Recognition of the chaperone NapD by a designed nanobody

The target was NapD from Rhodocyclales, a chaperone involved in the maturation of periplasmic nitrate reductase.

Target sequence: MNTTASEAISISSLIVGAQPAKAAAVRASLGTLAGVEVHAVTEDGRMIVTVEAASDDATVQAFETIRRLPGVLSAAMVYHRYESDPDGEV

Starting nanobody: QVQLVESGGGLVQAGGSLRLSCAASRSIDSLVNAGWYRQAPGKQRELVADIGIKGNTRYADSVKGRFTIARDNAKNTAYLQMNSLKPEDTAVYYCNAEIVDKTILFLWGQGTQVTVSS

Predicted complex (target, then binder):
């Protein structure tokens, strides 16, 4: 497979909802995932999370992993931005 | 009760520049994602630009190369630098943001008028 060797990074912003009693455990689990960063945790167990990945496939795999973590009730992508090439180039 | 506050609008001649700012009415925990929308009379509100928590940006085609969105994480403030303004940029500009202030909030500002005279 020819990897384009682009060092562009796909950055996704998610809201991860957790059972309140399990929010600390979910945060700890998220902290073990490469390219995943927790930016905030609210009292109701929601978390602002970013996923930084080298490809769309890696982003999808990270999202599936997060969604299946014990204690996660929901994961919703809010923003997905990718800026490796000039806009409007044809 | 937290609100988003826009500033920097006004009247400017074509070819001129304005810088819009969007900030919370009081200290907040963080600005997550922010964007600018605009609405001209008789038209639907449209996205102008937005910026994510990691600094990743998106622009409407009509403003690419002329407008720049930026954020200052220390001030939890978003900015829209608007250069080479055209009469068709005349609109009310609204800030929209996702913030953390004890919880997650999705807010709209009150809007600021931008008028570009020919």
């Amino acid at each position: 497979m020819n990897t384009t060797a682009s060092e562009a990074i796909s950055i996704s912003s998610l809201i991860v909802g957790a059972q309140p009693a399990k929010a600390a455990a979910v945060r700890a689990s998220l902290g073990t995932l490469a390219g995943v960063e927790v930016h905030a945790v609210t009292e109701d167990g929601r978390m602002i999370v970013t996923v930084e990945a080298a490809s769309d496939d890696a982003t999808v795999q990270a999202f599936e992993t997060i969604r299946r973590l014990p204690g996660v009730l929901s994961a919703a992508m809010v923003y997905h931005r990718y800026e490796s090439d000039p806009d409007g180039e044809v | 009760q937290v609100q988003l506050v826009e500033s920097g609008g006004g009247l400017v001649q074509a070819g001129g520049s304005l810088r819009l700012s969007c900030a919370a009415s009081r200290s907040i925990d963080s600005l997550v994602n922010a964007g600018w929308y605009r609405q001209a009379p008789g038209k639907q509100r449209e996205l102008v630009a937005d910026i994510g928590i990691k600094g990743n940006t998106r622009y409407a085609d009509s403003v690419k190369g002329r407008f720049t969105i930026a954020r200052d994480n220390a001030k939890n403030t978003a900015y829209l630098q608007m250069n080479s303004l055209k009469p068709e940029d005349t609109a009310v500009y609204y800030c929209n943001a996702e913030i953390v202030d004890k919880t997650i909030l999705f807010l709209w500002g009150q809007g600021t008028q931008v008028t570009v005279s020919s």

The site lay mainly on NapD's strands, where Ile11, Ile15, Ile48, Val78 and Tyr79 mingled with polar residues such as His39, Arg46, Glu52 and Arg81. Nothing here was measured; every structure and effect was predicted. Numbering is sequential along each chain, not by an antibody scheme. Replaced residues belong to the nanobody's three binding loops (CDR1 to CDR3), and the partners they touch belong to NapD.

(1) Isoleucine 53 to leucine and asparagine 56 to leucine in CDR2 were combined with lysine 102 to aspartate in CDR3. The starting design had no reliable pose, so the original contacts were unknown. With these replacements, predicted binding weakened. The mutant could not be placed reliably either, which left the loss unexplained.

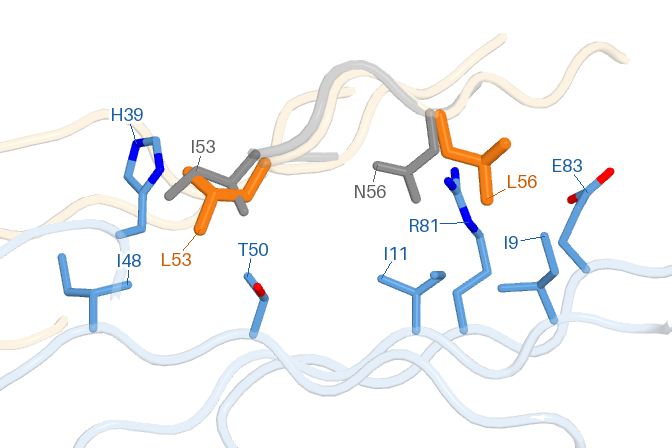
Leu53 and Leu56 near target Ile11, His39 and Arg81, with the old binder laid onto the new pose (old side chains gray, new ones orange, target residues blue). These views use one predicted model apiece and draw its polar contacts as dashes; a bond that most other predictions lack is treated as absent in the text.

(2) Aspartate 50 to tryptophan and isoleucine 53 to valine in CDR2 accompanied isoleucine 104 to histidine in CDR3, again on the starting design. The set was a loss for predicted binding. No dependable pose showed where either new ring lay.

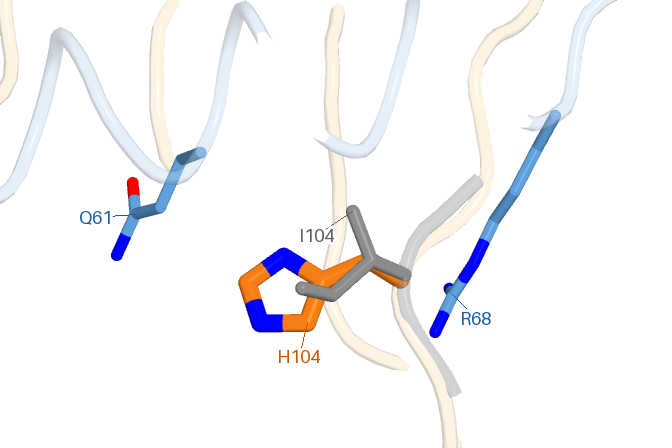
Isoleucine 104 to histidine, with target Gln61 and Arg68 and the old binder laid onto the new pose.

(3) The next mutant carried valine 32 to leucine in CDR1, asparagine 56 to leucine and threonine 57 to isoleucine in CDR2, and threonine 103 to valine in CDR3. They hurt modelled binding relative to the start. Adding hydrophobic surface to all three loops left the pose unresolved.

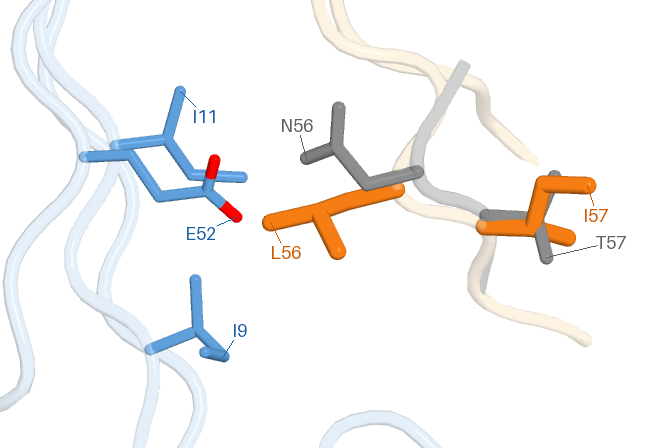
The new Leu56 and Ile57, with target Ile9, Ile11 and Glu52 and the old binder laid onto the new pose.

(4) Valine 32 to leucine and asparagine 33 to leucine in CDR1 joined lysine 54 to alanine in CDR2. With these changes, computed binding weakened. The placement was too uncertain to suggest why, and the start remained the running best.

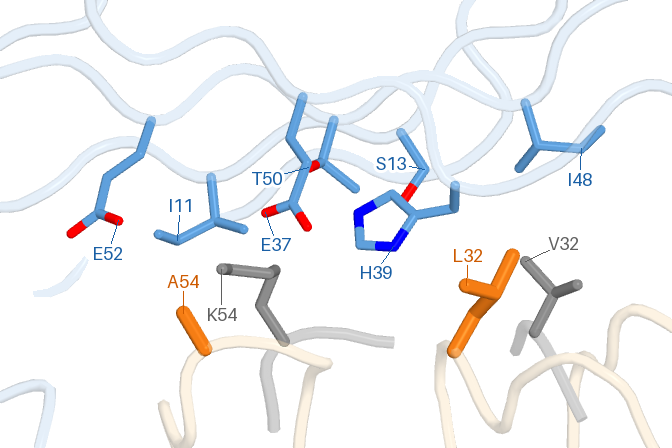
The new Ala54 and Leu32, with target Glu37, His39, Ile48 and Glu52.

(5) Serine 30 to leucine in CDR1 was paired with tyrosine 59 to tryptophan in CDR2. The pair was a large gain for predicted binding and was carried forward in the new running best. In the pose that emerged, Leu30 rested against His39, while Trp59 had no consistent partner. Leucine may have covered the histidine ring as a small, polar serine could not, although neither replacement was tested alone.

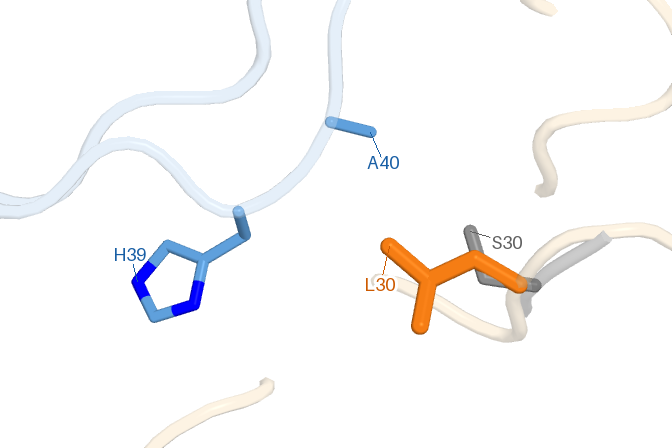
Serine 30 to leucine, with target His39 and Ala40.

(6) Isoleucine 53 to proline altered a CDR2 contact with His39, and isoleucine 104 to leucine altered a CDR3 residue nestled among Ile15, Thr42, Arg46 and Ile48. Together they greatly hurt predicted binding, and the pose became uncertain. Proline may have distorted its loop, or leucine's different branching may have fitted poorly.

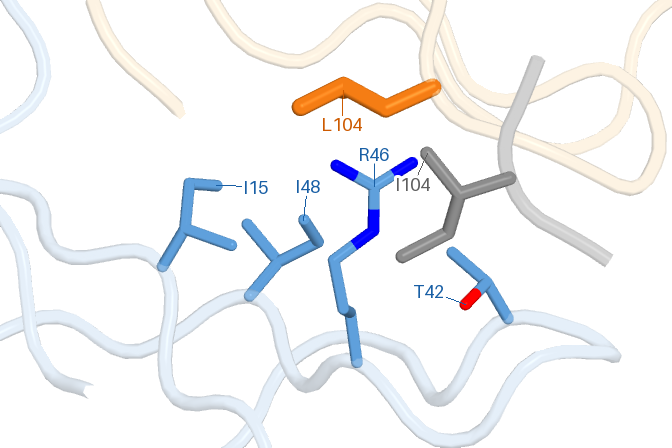
Isoleucine 104 to leucine, with target Ile15, Thr42, Arg46 and Ile48.

(7) CDR2 received aspartate 50 to leucine, isoleucine 53 to glutamate and glycine 55 to histidine, and CDR3 received phenylalanine 106 to valine. Ile53 had touched His39, Phe106 had touched Ile15 and Val78, and the other two had lacked regular partners. With all four, modelled binding weakened sharply. No reliable pose remained, perhaps because one hydrophobic contact residue became charged while another shrank.

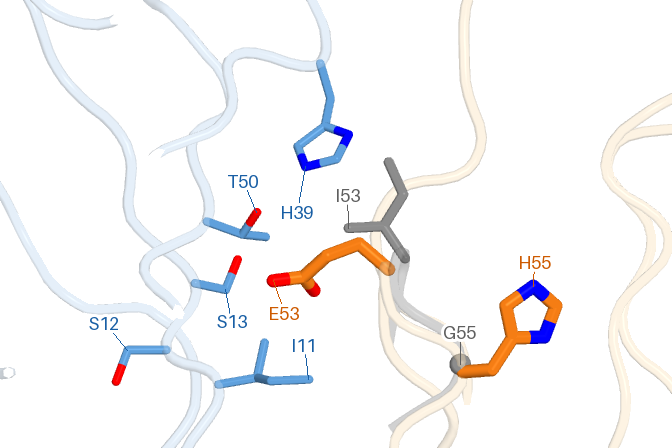
The new Glu53 and His55, laid onto the earlier pose beside target Ile11, His39 and Thr50.

(8) Isoleucine 104 to aspartate and phenylalanine 106 to leucine changed two CDR3 residues that shared Ile15 as a partner. The pair was a large loss for computed binding, and the mutant could not be placed with confidence. Burying a carboxylate beside target Ile15 and Ile48 would plausibly be costly, even with Arg46 nearby.

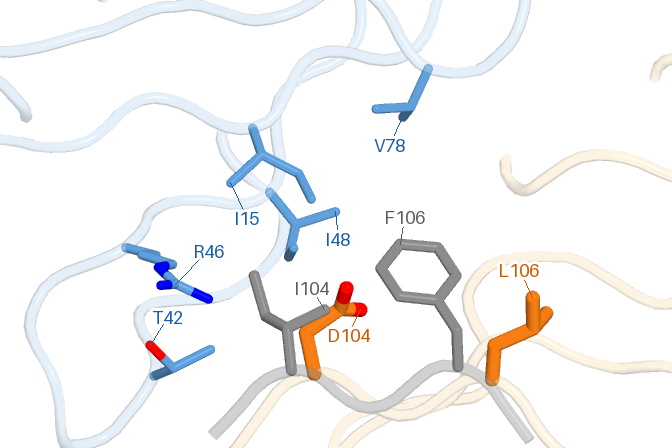
The new Asp104 and Leu106, with target Ile15, Arg46, Ile48 and Val78.

(9) Asparagine 56 to glycine and tryptophan 59 to tyrosine in CDR2 came with lysine 102 to glycine and isoleucine 104 to leucine in CDR3. Asn56 had lain against Ile11, Lys102 had grazed Thr42 and Glu43, and Ile104 had occupied its patch around Ile15. The replacements badly hurt predicted binding and left no clear pose. The glycines may have loosened the loops, and Leu104 was again a suspect.

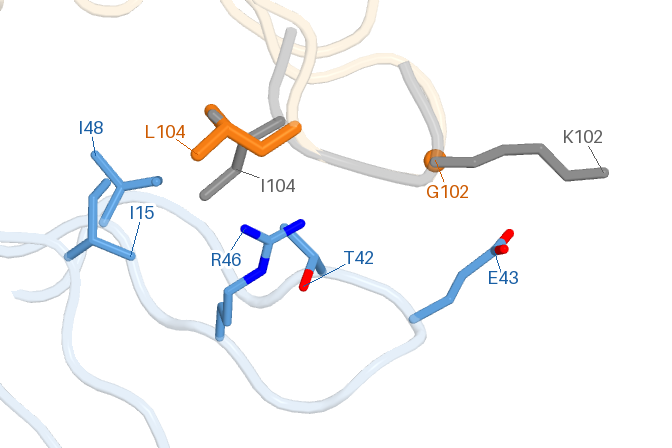
The new Leu104 and Gly102, with target Ile15, Thr42, Glu43 and Arg46.

(10) Valine 32 to isoleucine in CDR1 joined aspartate 50 to threonine and threonine 57 to aspartate in CDR2, and glutamate 98 to leucine in CDR3. Val32 had touched Ile48, Glu98 had skimmed Ile15, Ile48 and Val78, and the CDR2 pair had made no lasting contact. With these replacements, predicted binding improved, and all four entered the running best. The pose shifted: Ile32 kept Ile48, Thr50 hydrogen-bonded to Tyr79, Asp57 brushed Tyr79 and Arg81, and Leu98 settled against Val78. Elsewhere in the binder, Leu30 reached Ile48, Asn33 bonded to the Val78 backbone and Ile53 reached target Thr50, while Phe106 lost its contacts. Exchanging a charge for leucine beside nonpolar residues probably contributed.

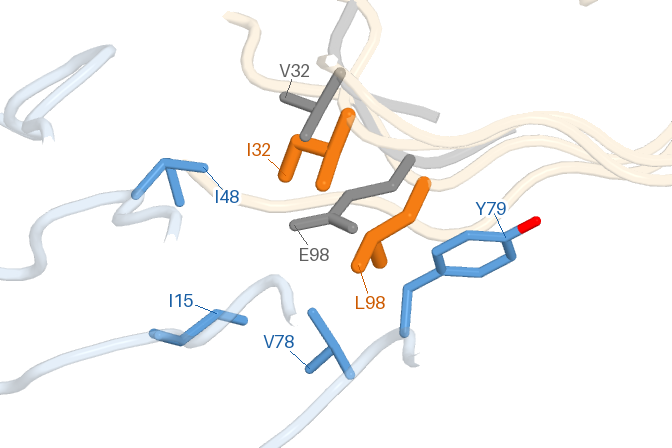
The new Leu98 and Ile32, with target Ile15, Ile48, Val78 and Tyr79.

(11) Isoleucine 51 to tryptophan and tryptophan 59 to phenylalanine in CDR2 accompanied leucine 98 to methionine in CDR3. Ile51 had grazed Tyr79, Trp59 had grazed Asp87 and Gly88, and Leu98 had leaned on Val78. The set was a large loss for modelled binding. With no trustworthy pose, crowding of CDR2 by the bulky Trp51 was only a conjecture.

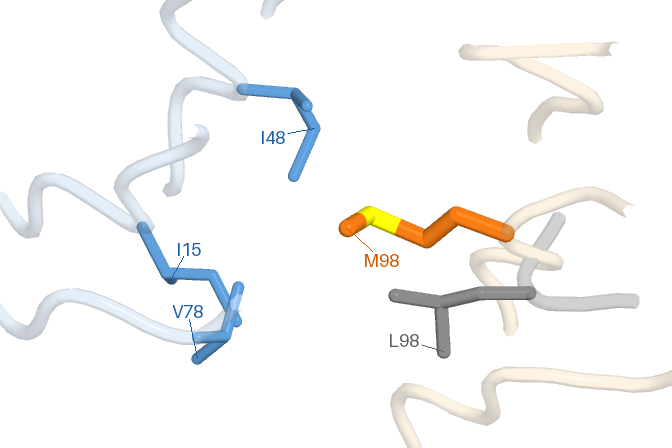
Leucine 98 to methionine, with target Ile15, Ile48 and Val78.

(12) Next came asparagine 33 to leucine and glycine 35 to asparagine in CDR1, with phenylalanine 106 to aspartate in CDR3. Of these, only Asn33 had engaged NapD, touching Tyr79 and hydrogen-bonding to the Val78 backbone. The three helped predicted binding and were kept in the running best. Leu33 lay against Tyr79 without that bond, while Asn35 and Asp106 had no steady partners. Binder Lys54 gained a salt bridge to Glu52, binder Arg58 met Tyr79, and binder Thr50 lost its hydrogen bond. Nonpolar packing around the tyrosine may have helped, but Leu33 had also appeared in the losing mutant 4, so context probably mattered.

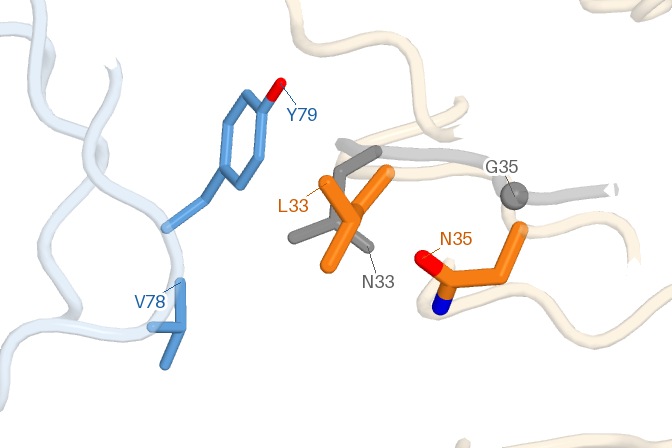
The new Leu33 and Asn35, with target Val78 and Tyr79.

(13) Leucine 30 to threonine in CDR1 was combined with glycine 52 to tryptophan, isoleucine 53 to threonine and lysine 54 to tyrosine in CDR2. Leu30 and Ile53 had both touched His39, Gly52 had brushed Tyr79, and Lys54 had formed salt bridges with Glu37 and Glu52. With these changes, computed binding weakened severely and the pose became unreliable. Reduced hydrophobic cover, lost charge pairing and added bulk were all plausible causes.

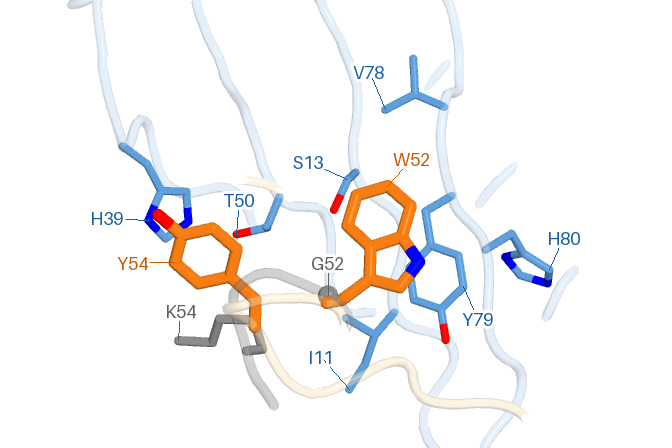
The new Tyr54 and Trp52, laid onto the earlier pose beside target Ile11, His39 and Tyr79.

(14) Isoleucine 51 to valine changed a light CDR2 contact with Tyr79, and isoleucine 104 to proline changed the CDR3 contact with Ile15, Thr42, Arg46 and Ile48. The pair was a large loss for predicted binding. Val51 had no regular partner, Pro104 kept only Ile15 and Arg46, and binder Thr103 lost its hydrogen bond to Arg46. Proline probably covered the patch incompletely and disturbed its neighbour.

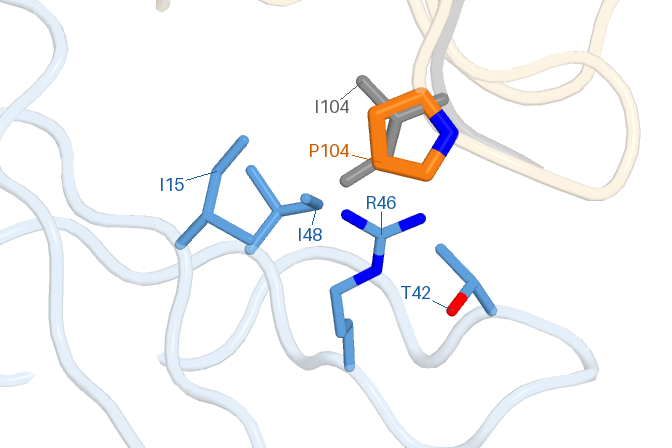
Isoleucine 104 to proline, with target Ile15, Thr42, Arg46 and Ile48.

(15) This mutant concerned CDR2 alone: threonine 50 to aspartate, lysine 54 to valine, asparagine 56 to leucine and aspartate 57 to isoleucine. Thr50 had touched Tyr79, Lys54 had paired with Glu37 and Glu52, and Asn56 and Asp57 had made backbone hydrogen bonds to Tyr79 and Arg81, respectively. The replacements greatly hurt modelled binding. Asp50 gained a salt bridge to Arg81 and Leu56 kept its backbone bond, but Val54 could not pair with the glutamates and Ile57 lost the bond to Arg81. Binder Arg58 also left Tyr79 and lay near the like-charged Arg81. The electrostatic costs apparently outweighed the new bridge.

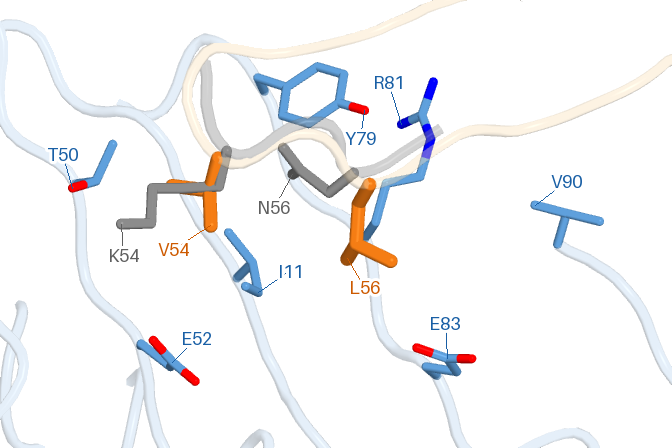
The new Leu56 and Val54, with target Ile11, Glu52, Tyr79 and Arg81.

(16) Leucine 33 to asparagine, threonine 50 to aspartate, tryptophan 59 to tyrosine and leucine 98 to glutamate restored starting residues across all three loops. Leu33 and Thr50 had touched Tyr79, Trp59 had rested on Gly88, and Leu98 on Val78. With these reversions, predicted binding weakened. The pose shifted, Asn33 and Glu98 merely grazed Val78, Asp50 and Tyr59 disengaged, and binder Arg58 lost Tyr79. This suggested a collective benefit from packing around target Val78 and Tyr79.

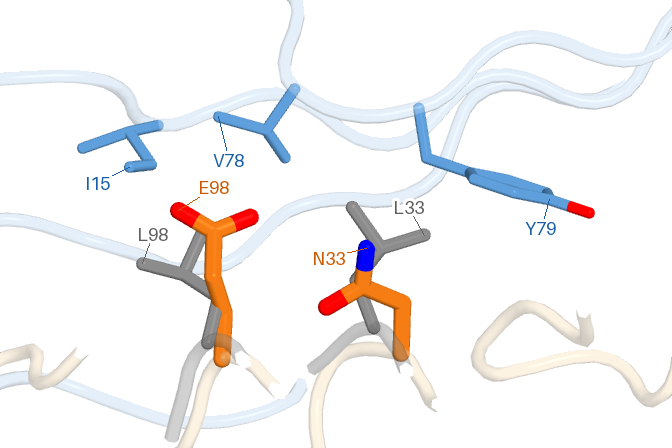
The restored Asn33 and Glu98, with target Ile15, Val78 and Tyr79.

(17) Isoleucine 53 to phenylalanine was paired with asparagine 56 to serine in CDR2. Ile53 had touched target His39 and Thr50, and Asn56 had touched Ile11, Tyr79 and Arg81. The pair was a large loss for computed binding. Both positions kept their partners, apart from Arg81, but the pose shifted, separating binder Leu33 and Arg58 from Tyr79 and binder Lys54 from Ile11. The larger ring or the shorter serine may have repositioned the nanobody at the expense of other contacts.

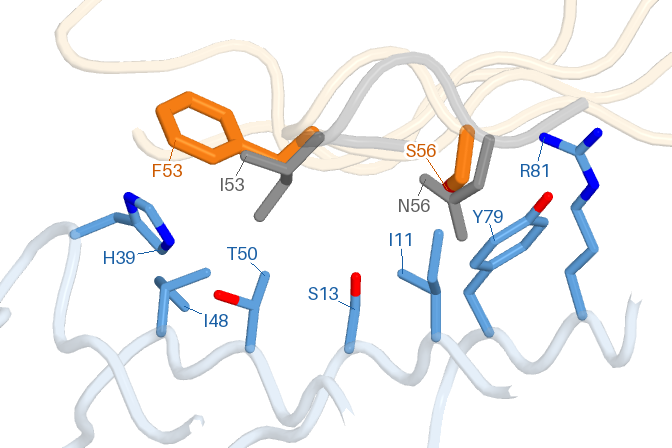
The new Ser56 and Phe53, with target Ile11, His39, Thr50, Tyr79 and Arg81.

The best design overall was mutant 12, which accumulated the replacements of mutants 5, 10 and 12. Its interface was modelled with confidence, and its predicted binding was far better than that of the start.

Final sequence: QVQLVESGGGLVQAGGSLRLSCAASRSIDLLILANWYRQAPGKQRELVATIGIKGNDRWADSVKGRFTIARDNAKNTAYLQMNSLKPEDTAVYYCNALIVDKTILDLWGQGTQVTVSS

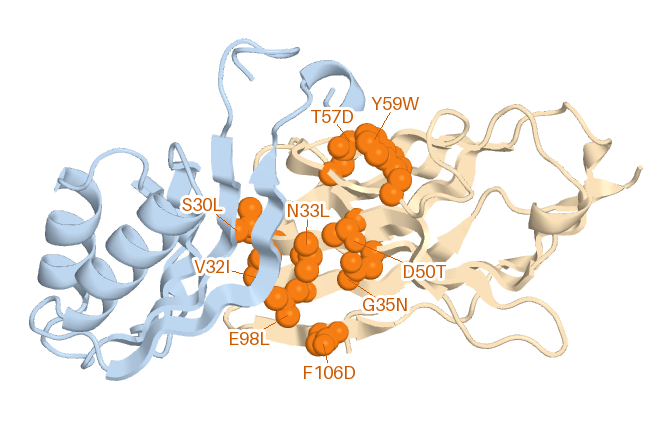
The final complex, with NapD pale blue, the nanobody pale orange and side chains that differ from the start as orange spheres.

The predictions favored aliphatic side chains across NapD's strands: binder Leu30 and Ile53 on His39, Ile32 and Val100 on Ile48, Leu33 on Tyr79, Leu98 on Val78, and Ile104 among Ile15, Thr42, Arg46 and Ile48. The binder's small, uncharged Thr50 and its Arg58 added cover on Tyr79, and its Trp59 reached Gly88. Polar contacts completed the fit. Binder Lys54 offered a positive charge to Glu37 and Glu52, Thr103 hydrogen-bonded to Arg46, and the backbones of Asn56, Asp57 and Lys102 bonded to Tyr79, Arg81 and Glu43, respectively.

The predictions disfavored every mutant that replaced binder Ile53, Lys54, Asn56 or Ile104, even conservatively, and those that returned an acid to position 50 or 98. Because replacements always came in groups, these preferences remained inferences. Together they favored hydrophobic groups of well-matched shape that left the salt bridges and loop geometry intact.